Variants of an antibody Fv against rat CEACAM3

The target was the Ig-like V-type domain of the cell adhesion molecule CEACAM3 from Rattus norvegicus.

Target sequence: QLVIESVPPNVVEGGDVLLLVHNMPENLQSFSWYKGVAIVNRHEISRNIIASNRSTLGPAHSGRETIYSNGSLLLHNATEEDNGLYTLWTVNRHSETQGIHVHIHIYK

Starting Fv, numbered sequentially along each chain: VH: QITLKESGPTLVKPTQTLTLTCTFSGFSVNTPYAVDSWIRQPPGKALEWLASIGWNDEKDYNPSLKSRLTVTKDTSKNQVVLTMTNMDPVDTATYYCARQQAYLLEYWGQGTLVTVSS VL: DIQMTQSPSSLSTSVGDRVTITCRASQDIIIYLAWYQQKPGKAPKLLIYDAEFLYSGVASRFSGSGSGTDFTFTISSLQPEDVATYFCQQDAGESWTFGQGTKLEIK

Modelled complex:
């Protein structure tokens, strides 16, 4: 079962937060991170294309994100504007999709 | 089987308001993360995107037409509705609804031709 | 708006030939480009998404490539059932825009 864990669950402003992905499927064609829950390209942080081993930075990439091969996202130096929902979107080799979102909670 | 079907008037007079309905079967208008769109195609011309509405009710409109367009969802009827005001003969086109499940418009209705003439 | 310039506007060739169609975007759309097939009187059918990926159920003779502003769609060996108009579409910007299409015919 695909699961995302925020580490830490609440992050102090200026700190780092890892959105740790558990049970990432093996048969993916691609995965993407979006800021928010709308799967639209203008909100895309990054897209990772497994078949071609490429990653592409999206319009919502702030320069403070690191995306790992297992799907996890590390946000550096969090600000109040980073507070909100983040969605991991996966597409498998049969064009089937799965979405899961998690909240990043920022304290001042 | 997933299907989309457009319905509404086929003939509209200039200045009238067009209302088109897209009815979904096999999918819900509230399928998580899905986006439903209206696209038109004037005879012999390129497709033109009009509006989209997401599962979370977020709406996007073509900026050149935004003042004339409203898109809404009726979850009880499993429908997406487009309203376009002040119709003109240049708006004569086949109107399609389409569903985005992954990244792109994967499912299309058959389209309905709307003719605008006096 | 991001303008999509598609070429050629029409093409007539023989069964078995390789077909190449191009799209150019007026600004960088990264990889956010799709290709559609539209037969007369029918809705478009998605063939290629994210510039290069074949949609499920689409024949392997269809392919796409490119990034940035220049994109190519290829049919490796034209079949009679491929007679159609082909469109590119960008979905990078606030508005989706489509190429004007390439009408493909068999001699």
């Amino acid at each position: 079962q695909l699961v995302i864990e925020s580490v830490p669950p609440n992050v102090v402003e200026g700190g780092d937060v890892l959105l740790l992905v558990h049970n990432m499927p093996e048969n993916l064609q691609s995965f993407s991170w979006y800021k928010g829950v709308a799967i639209v390209n203008r909100h895309e942080i990054s897209r990772n294309i497994i078949a071609s081993n490429r990653s592409t930075l999206g319009p919502a990439h702030s320069g403070r994100e690191t995306i790992y091969s297992n799907g996890s996202l590390l946000l550096h130096n969090a600000t109040e504007e980073d507070n909100g929902l983040y969605t991991l979107w996966t597409v498998n080799r049969h064009s089937e999709t799965q979405g899961i979102h998690v909240h990043i909670h920022i304290y001042k | 089987q997933i299907t989309l079907k457009e319905s509404g008037p086929t003939l509209v007079k200039p200045t009238q308001t067009l209302t088109l309905t897209c009815t979904f079967s096999g999918f819900s208008v509230n399928t998580p993360y899905a986006v439903d769109s209206w696209i038109r195609q004037p005879p012999g011309k390129a497709l033109e995107w009009l509006a989209s509405i997401g599962w979370n009710d977020e709406k996007d409109y073509n900026p050149s037409l935004k003042s004339r367009l409203t898109v809404t969802k009726d979850t009880s009827k499993n429908q997406v509705v487009l309203t376009m005001t002040n119709m003109d003969p240049v708006d004569t086109a086949t109107y399609y609804c389409a569903r985005q499940q992954a990244y792109l418009l994967e499912y299309w209705g058959q389209g309905t031709l709307v003719t605008v003439s006096s | 708006d991001i303008q999509m310039t598609q070429s050629p506007s029409s093409l007539s060739t023989s069964v078995g030939d390789r077909v190449t169609i191009t799209c150019r975007a007026s600004q960088d759309i990264i990889i956010y480009l799709a290709w559609y097939q539209q037969k007369p009187g029918k809705a478009p059918k998605l063939l290629i998404y994210d510039a290069e990926f074949l949609y499920s159920g689409v024949a392997s003779r269809f392919s796409g490539s490119g990034s940035g502003t220049d994109f190519t769609f290829t049919i490796s060996s034209l079949q009679p059932e491929d007679v159609a108009t082909y469109f590119c579409q960008q979905d990078a910007g606030e508005s989706w825009t489509f190429g004007q299409g390439t009408k493909l015919e068999i001699k």

All structures and binding outcomes described here were computed, and none was measured in an experiment.

The first variant carried heavy-chain A102V in CDR-H3, where the alanine grazed target W89 and T97. Predicted affinity was about that of the starting design, which remained the template, the best design so far and the basis for the next change. The valine lay against target V91 and T97, but this contact apparently added little.

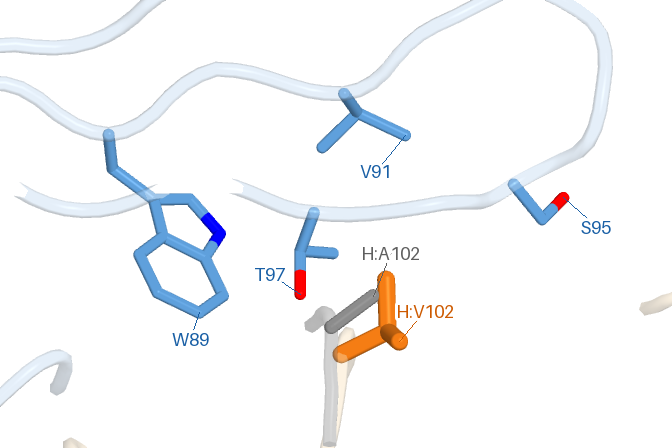
Heavy-chain A102V, with the old side chain in gray, the new one in orange, and target W89, V91, S95 and T97 in blue. Only one of the repeated predictions is pictured each time, with dashes for its possible hydrogen bonds; the text counts only contacts that most of the models share.

Heavy-chain N56R replaced a CDR-H2 asparagine that only brushed target V37. There was no predicted gain or loss. The arginine rested against V37 but formed no salt bridge, which may explain why the added charge made no difference.

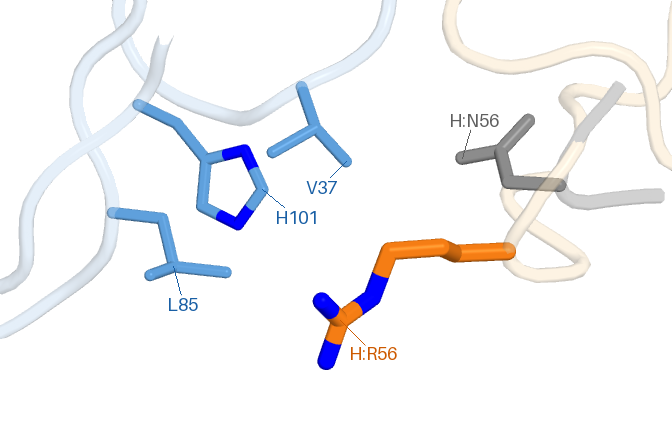
Heavy-chain N56R beside target V37, L85 and H101.

Heavy-chain Y103F + light-chain E52A altered a CDR-H3 tyrosine lying against target V91 and a CDR-L2 glutamate paired with target R54. Predicted affinity held level. The phenylalanine contacted target I39, V40, N41 and R47, with a hydrogen bond between its backbone and that of I39, while the alanine made no lasting contact. Either the salt bridge was worth little or the new contacts offset its removal.

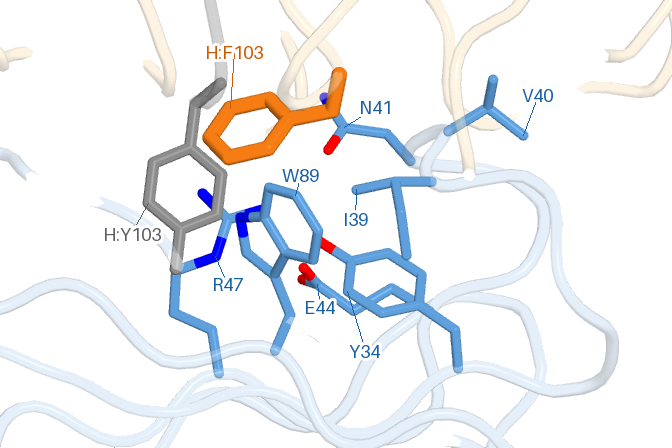
Heavy-chain Y103F among target I39, V40, N41 and R47.

Heavy-chain A102W put a much larger side chain in place of the alanine near target W89 and T97. The variant matched the template in predicted affinity. The tryptophan settled against target W89 and V91, suggesting that the site had room for bulk without needing it.

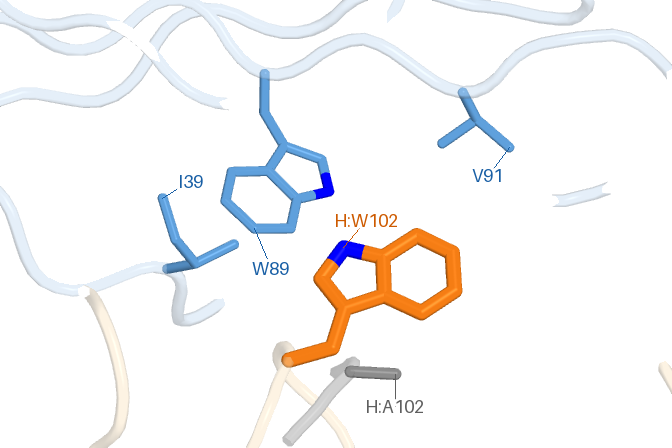
Heavy-chain A102W near target I39, W89 and V91, with the old binder overlaid on the new pose.

In CDR-H2, heavy-chain D60S replaced an aspartate that formed a salt bridge with target R42. Predicted affinity was essentially unchanged. The serine hydrogen-bonded to the same arginine, and light-chain D50 gained a hydrogen bond to target N41, so neutral polar contacts may have substituted for the charge pair.

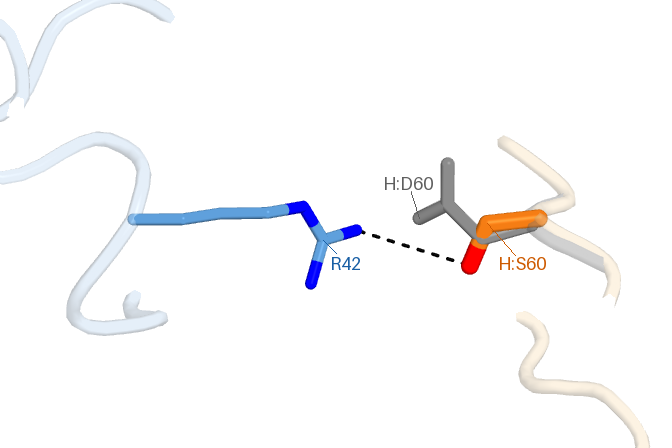
Heavy-chain D60S and target R42, with the old binder overlaid on the new pose.

Heavy-chain Y103M exchanged the ring against target V91 for a flexible side chain. Predicted affinity neither rose nor fell. The methionine made only glancing contact with target R47, W89 and V91, which implied that the ring had contributed little.

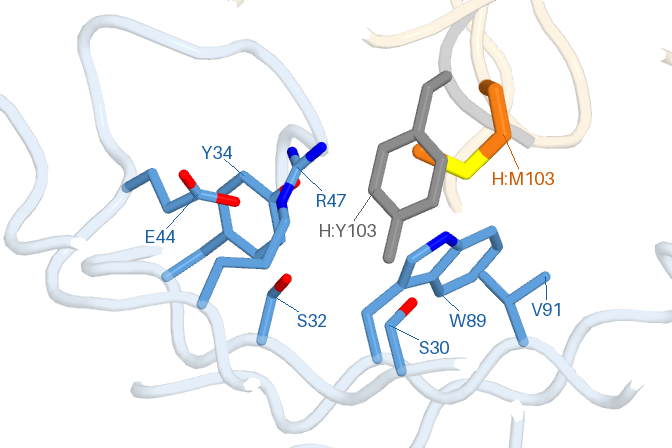
Heavy-chain Y103M with target residues including R47, W89 and V91.

Light-chain A92S added a hydroxyl to a CDR-L3 residue that had no stable contact with the target. The prediction was about the same as for the template. The serine just reached target R42 and P59, probably too loosely to matter.

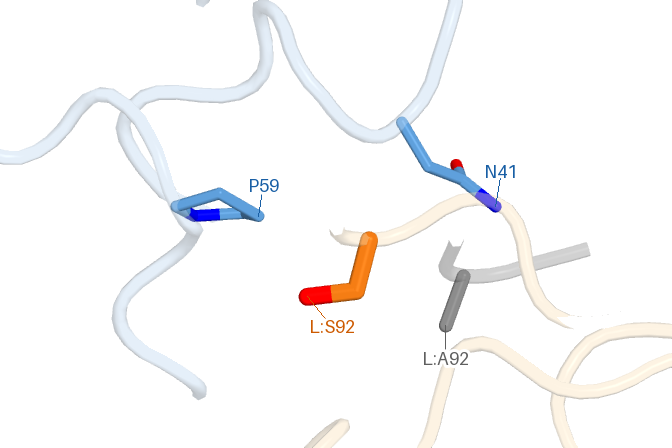
Light-chain A92S near target N41 and P59.

Heavy-chain Y33S shortened a CDR-H1 tyrosine that lay against target V37, I39, T87, W89 and G99 and hydrogen-bonded to target H101. The result was a large predicted loss, and the change was dropped. The serine kept only the I39 and W89 contacts, and heavy-chain W55 lost its hydrogen bond to the backbone of target V37. Serine was probably too short to cover this largely nonpolar patch or bring its hydroxyl to the histidine.

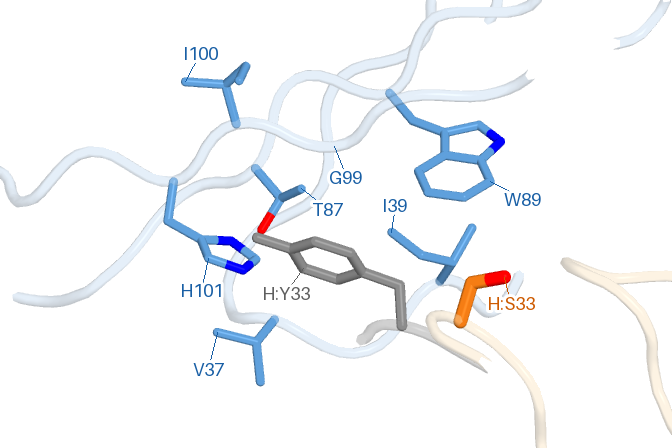
Heavy-chain Y33S facing target V37, I39, T87, W89, G99 and H101.

Heavy-chain A102I again enlarged the alanine that skimmed target W89 and T97. Predicted affinity stayed where it was. The isoleucine leaned on T97, and the similar results for valine and tryptophan suggested that the size of a nonpolar residue mattered little here.

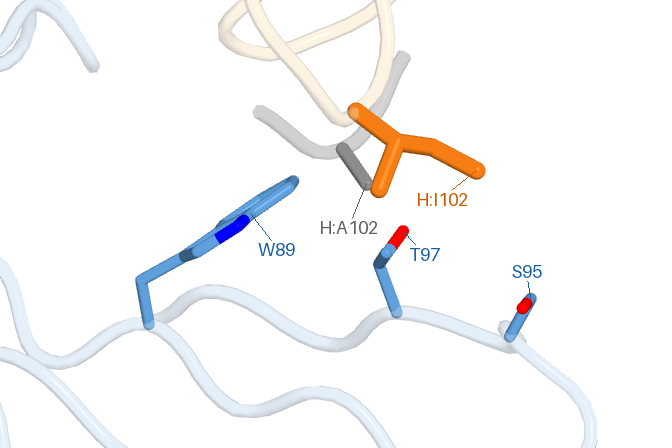
Heavy-chain A102I beside target W89, S95 and T97.

Light-chain I30T changed a CDR-L1 isoleucine in marginal contact with target T56 and L57. No shift in predicted affinity followed. The threonine and light-chain Y32 both lay against T56, and light-chain D50 fitted closer to target R47, adjustments that seemed to have little net value.

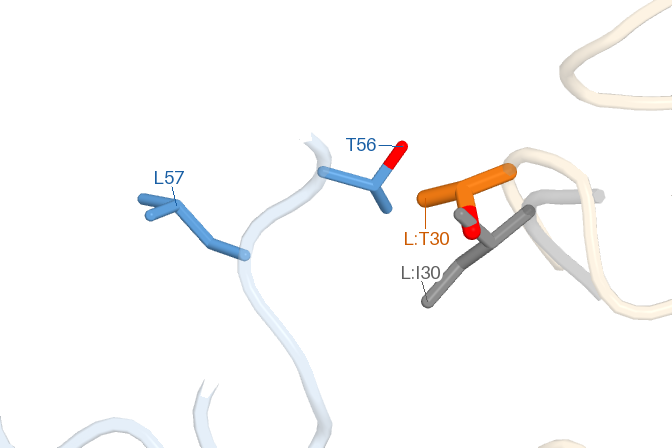
Light-chain I30T next to target T56 and L57.

Heavy-chain V35I extended a CDR-H1 valine that made no consistent target contact. Predicted affinity rose, and this variant replaced the starting design as the template. The isoleucine lightly touched target I39 and V40, while heavy-chain W55 lost its hydrogen bond to the target V37 backbone. The extra carbon may have filled space beside these nonpolar residues, although such faint contacts did not fully explain the gain.

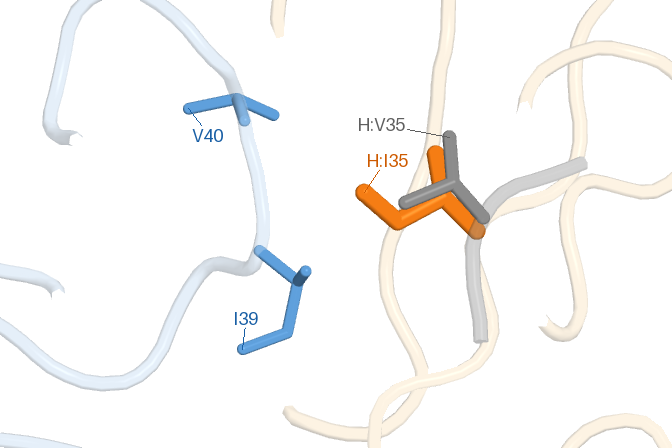
Heavy-chain V35I with target I39 and V40.

Heavy-chain E58Y replaced a CDR-H2 glutamate that brushed target V37 and A38. Against the new template, predicted affinity was unchanged. The tyrosine lay along target A38 and V40 and hydrogen-bonded to target R42, and heavy-chain Y103 gained a hydrogen bond to target S95. The added contacts left the flat result unexplained.

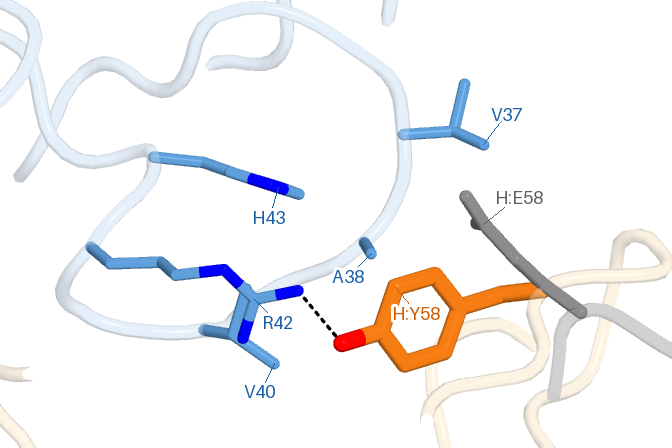
Heavy-chain E58Y among target V37, A38, V40, R42 and H43.

Light-chain Y32S removed a CDR-L1 tyrosine that contacted target N41, E44 and P59 and hydrogen-bonded to E44. The variant showed no predicted gain or loss. The serine hydrogen-bonded to target R47, heavy-chain I35 sat closer to target I39 and V40, and heavy-chain W55 regained its bond to target V37. These may have balanced the loss of the ring and of other contacts, including the salt bridge from light-chain E52 to target R54.

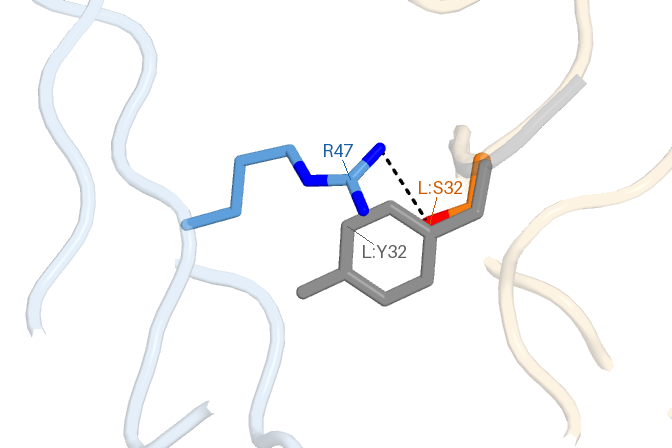
Light-chain Y32S and target R47, with the old binder overlaid on the new pose.

Heavy-chain Y33E + light-chain I30A changed the tyrosine then touching target I39, T87, W89, G99 and H101, and the isoleucine then resting on target P59. Predicted affinity fell, and the template was kept. In a shifted pose, the glutamate retained only the W89 contact and the hydrogen bond to H101, and the alanine met target T56. A charged group probably suited the nonpolar patch poorly, although the effects of the two changes could not be separated.

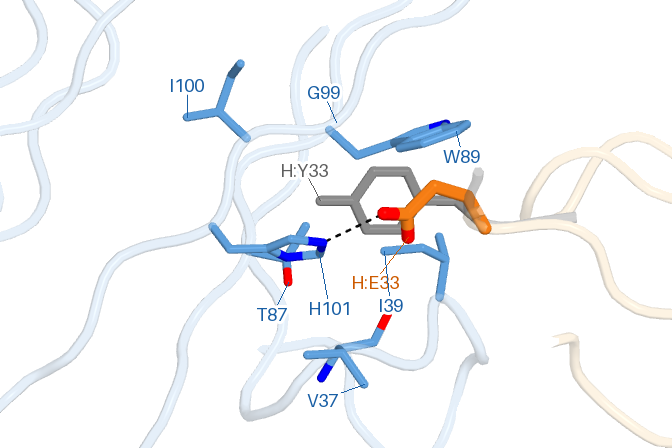
Heavy-chain Y33E facing target I39, T87, W89, G99 and H101.

Heavy-chain Y33N + light-chain Y32N replaced the same heavy-chain tyrosine and the light-chain tyrosine beside target N41, E44 and P59. The pair gave a predicted loss and was not retained. The pose moved, with heavy-chain N33 touching target W89 and bonding to H101, and light-chain N32 only grazing target E44, R47 and T56. Light-chain E52 and D91 lost their polar links to target R54 and N41. The earlier serine variants pointed to heavy-chain position 33 as the likelier cause, without establishing it.

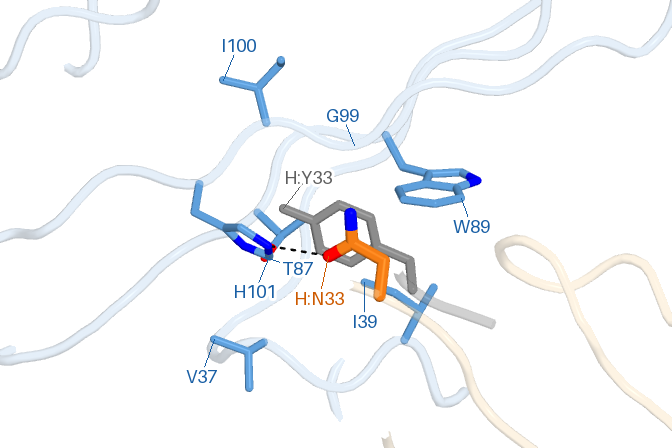
Heavy-chain Y33N beside target I39, T87, W89, G99 and H101.

Heavy-chain Y103P + light-chain E94Y altered the CDR-H3 tyrosine against target V91 and a CDR-L3 glutamate that just reached target R42. This combination produced a predicted gain and became the template. The proline only brushed V91, while the new tyrosine lay against R42. Light-chain Y49, F53 and Y55 gained contacts with target V91, Q29 and S95, respectively, and heavy-chain Q100 lost a hydrogen bond to the target I39 backbone. Proline can restrict a loop and aromatic rings pair well with arginine, so either change, or both, may have helped.

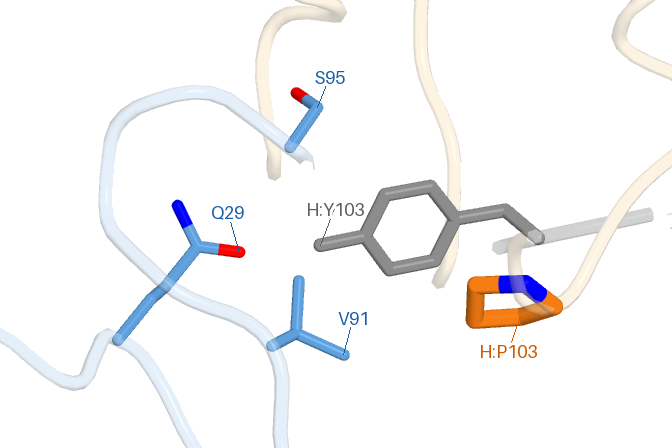
Heavy-chain Y103P near target Q29, V91 and S95.

Light-chain I31F replaced a CDR-L1 isoleucine in faint contact with target R47. Predicted affinity rose, and the change was carried into the template. The phenylalanine spanned target R47, I49 and T56, probably because a flat ring could cover the arginine and its neighbours better than a branched side chain. Heavy-chain E58 also gained a salt bridge to target R42 and a hydrogen bond to H43, while light-chain I30 and Y32 lost contact with target P59.

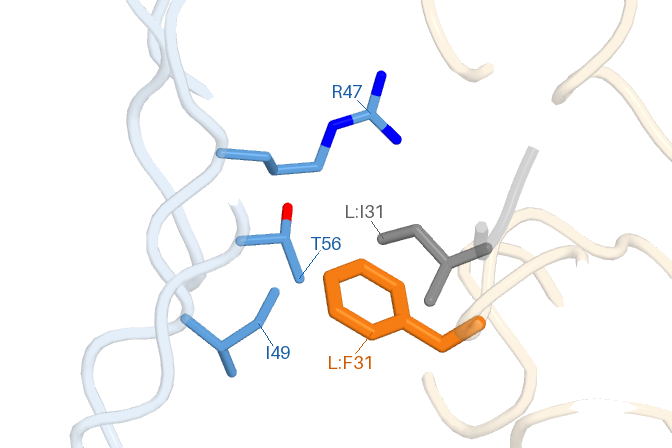
Light-chain I31F with target R47, I49 and T56.

Heavy-chain Y33M + light-chain Y55Q replaced the tyrosine covering target V37, I39, T87, W89 and G99 and bonded to H101, along with a CDR-L2 tyrosine against target S95. Predicted affinity fell sharply, and neither change was kept. The methionine touched target I39, G99 and H101 without a hydrogen bond, and the glutamine made no stable contact. Heavy-chain W55 lost its bond to target V37, and heavy-chain Q101 its contact with target W89 and bond to T97. A nonpolar chain alone seemed a poor substitute for heavy-chain Y33, though the light-chain change may have shared in the loss.

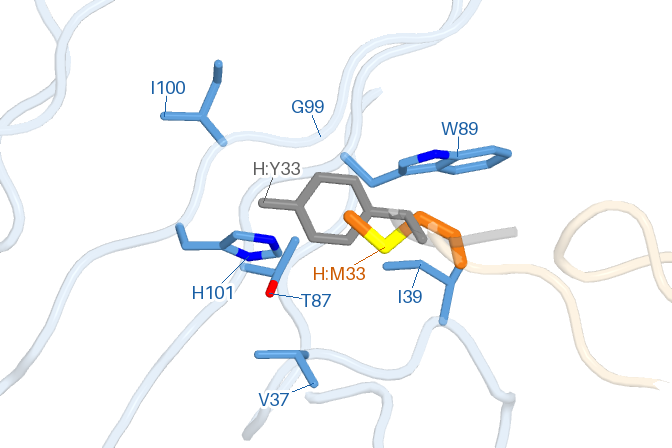
Heavy-chain Y33M facing target V37, I39, T87, W89, G99 and H101.

The best design overall carried heavy-chain V35I + Y103P and light-chain I31F + E94Y. It showed a large predicted gain over the starting design, and its interface was modelled with confidence.

Final Fv: VH: QITLKESGPTLVKPTQTLTLTCTFSGFSVNTPYAIDSWIRQPPGKALEWLASIGWNDEKDYNPSLKSRLTVTKDTSKNQVVLTMTNMDPVDTATYYCARQQAPLLEYWGQGTLVTVSS VL: DIQMTQSPSSLSTSVGDRVTITCRASQDIIFYLAWYQQKPGKAPKLLIYDAEFLYSGVASRFSGSGSGTDFTFTISSLQPEDVATYFCQQDAGYSWTFGQGTKLEIK

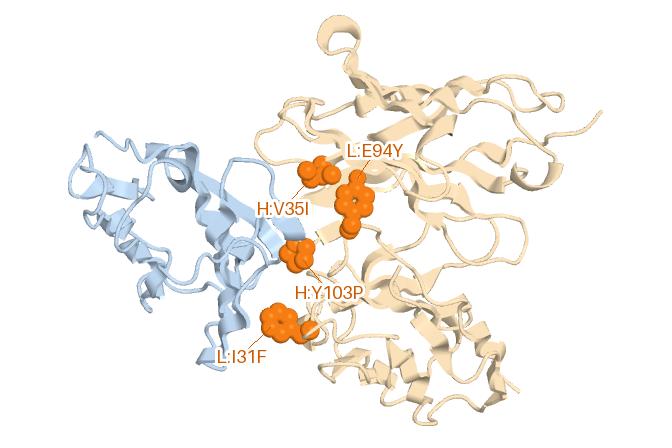
The final complex, with the target in pale blue, the binder in pale orange and the side chains that differ from the start as orange spheres.

Against this target, the predictions most clearly favored tyrosine at heavy-chain position 33, covering the patch around target I39 and W89 while hydrogen-bonding to H101. They also favored isoleucine at heavy-chain 35, near target I39 and V40, and phenylalanine at light-chain 31, across target R47, I49 and T56. Proline at heavy-chain 103 and tyrosine at light-chain 94 were favored as a pair. In the final model, target R42 and R47 each had both aromatic and acidic partners, the acids being heavy-chain E58 and D60 for R42 and light-chain D50 for R47.

The main thing to avoid was replacing heavy-chain Y33: every variant with a small, acidic, amide or flexible nonpolar residue there gave a predicted loss, although only serine was tested alone. The predictions were indifferent to added bulk at heavy-chain 102 and to the single changes tried at heavy-chain 56, 58, 60 and 103 and light-chain 30, 32 and 92, so additional contacts alone were not enough to raise predicted affinity.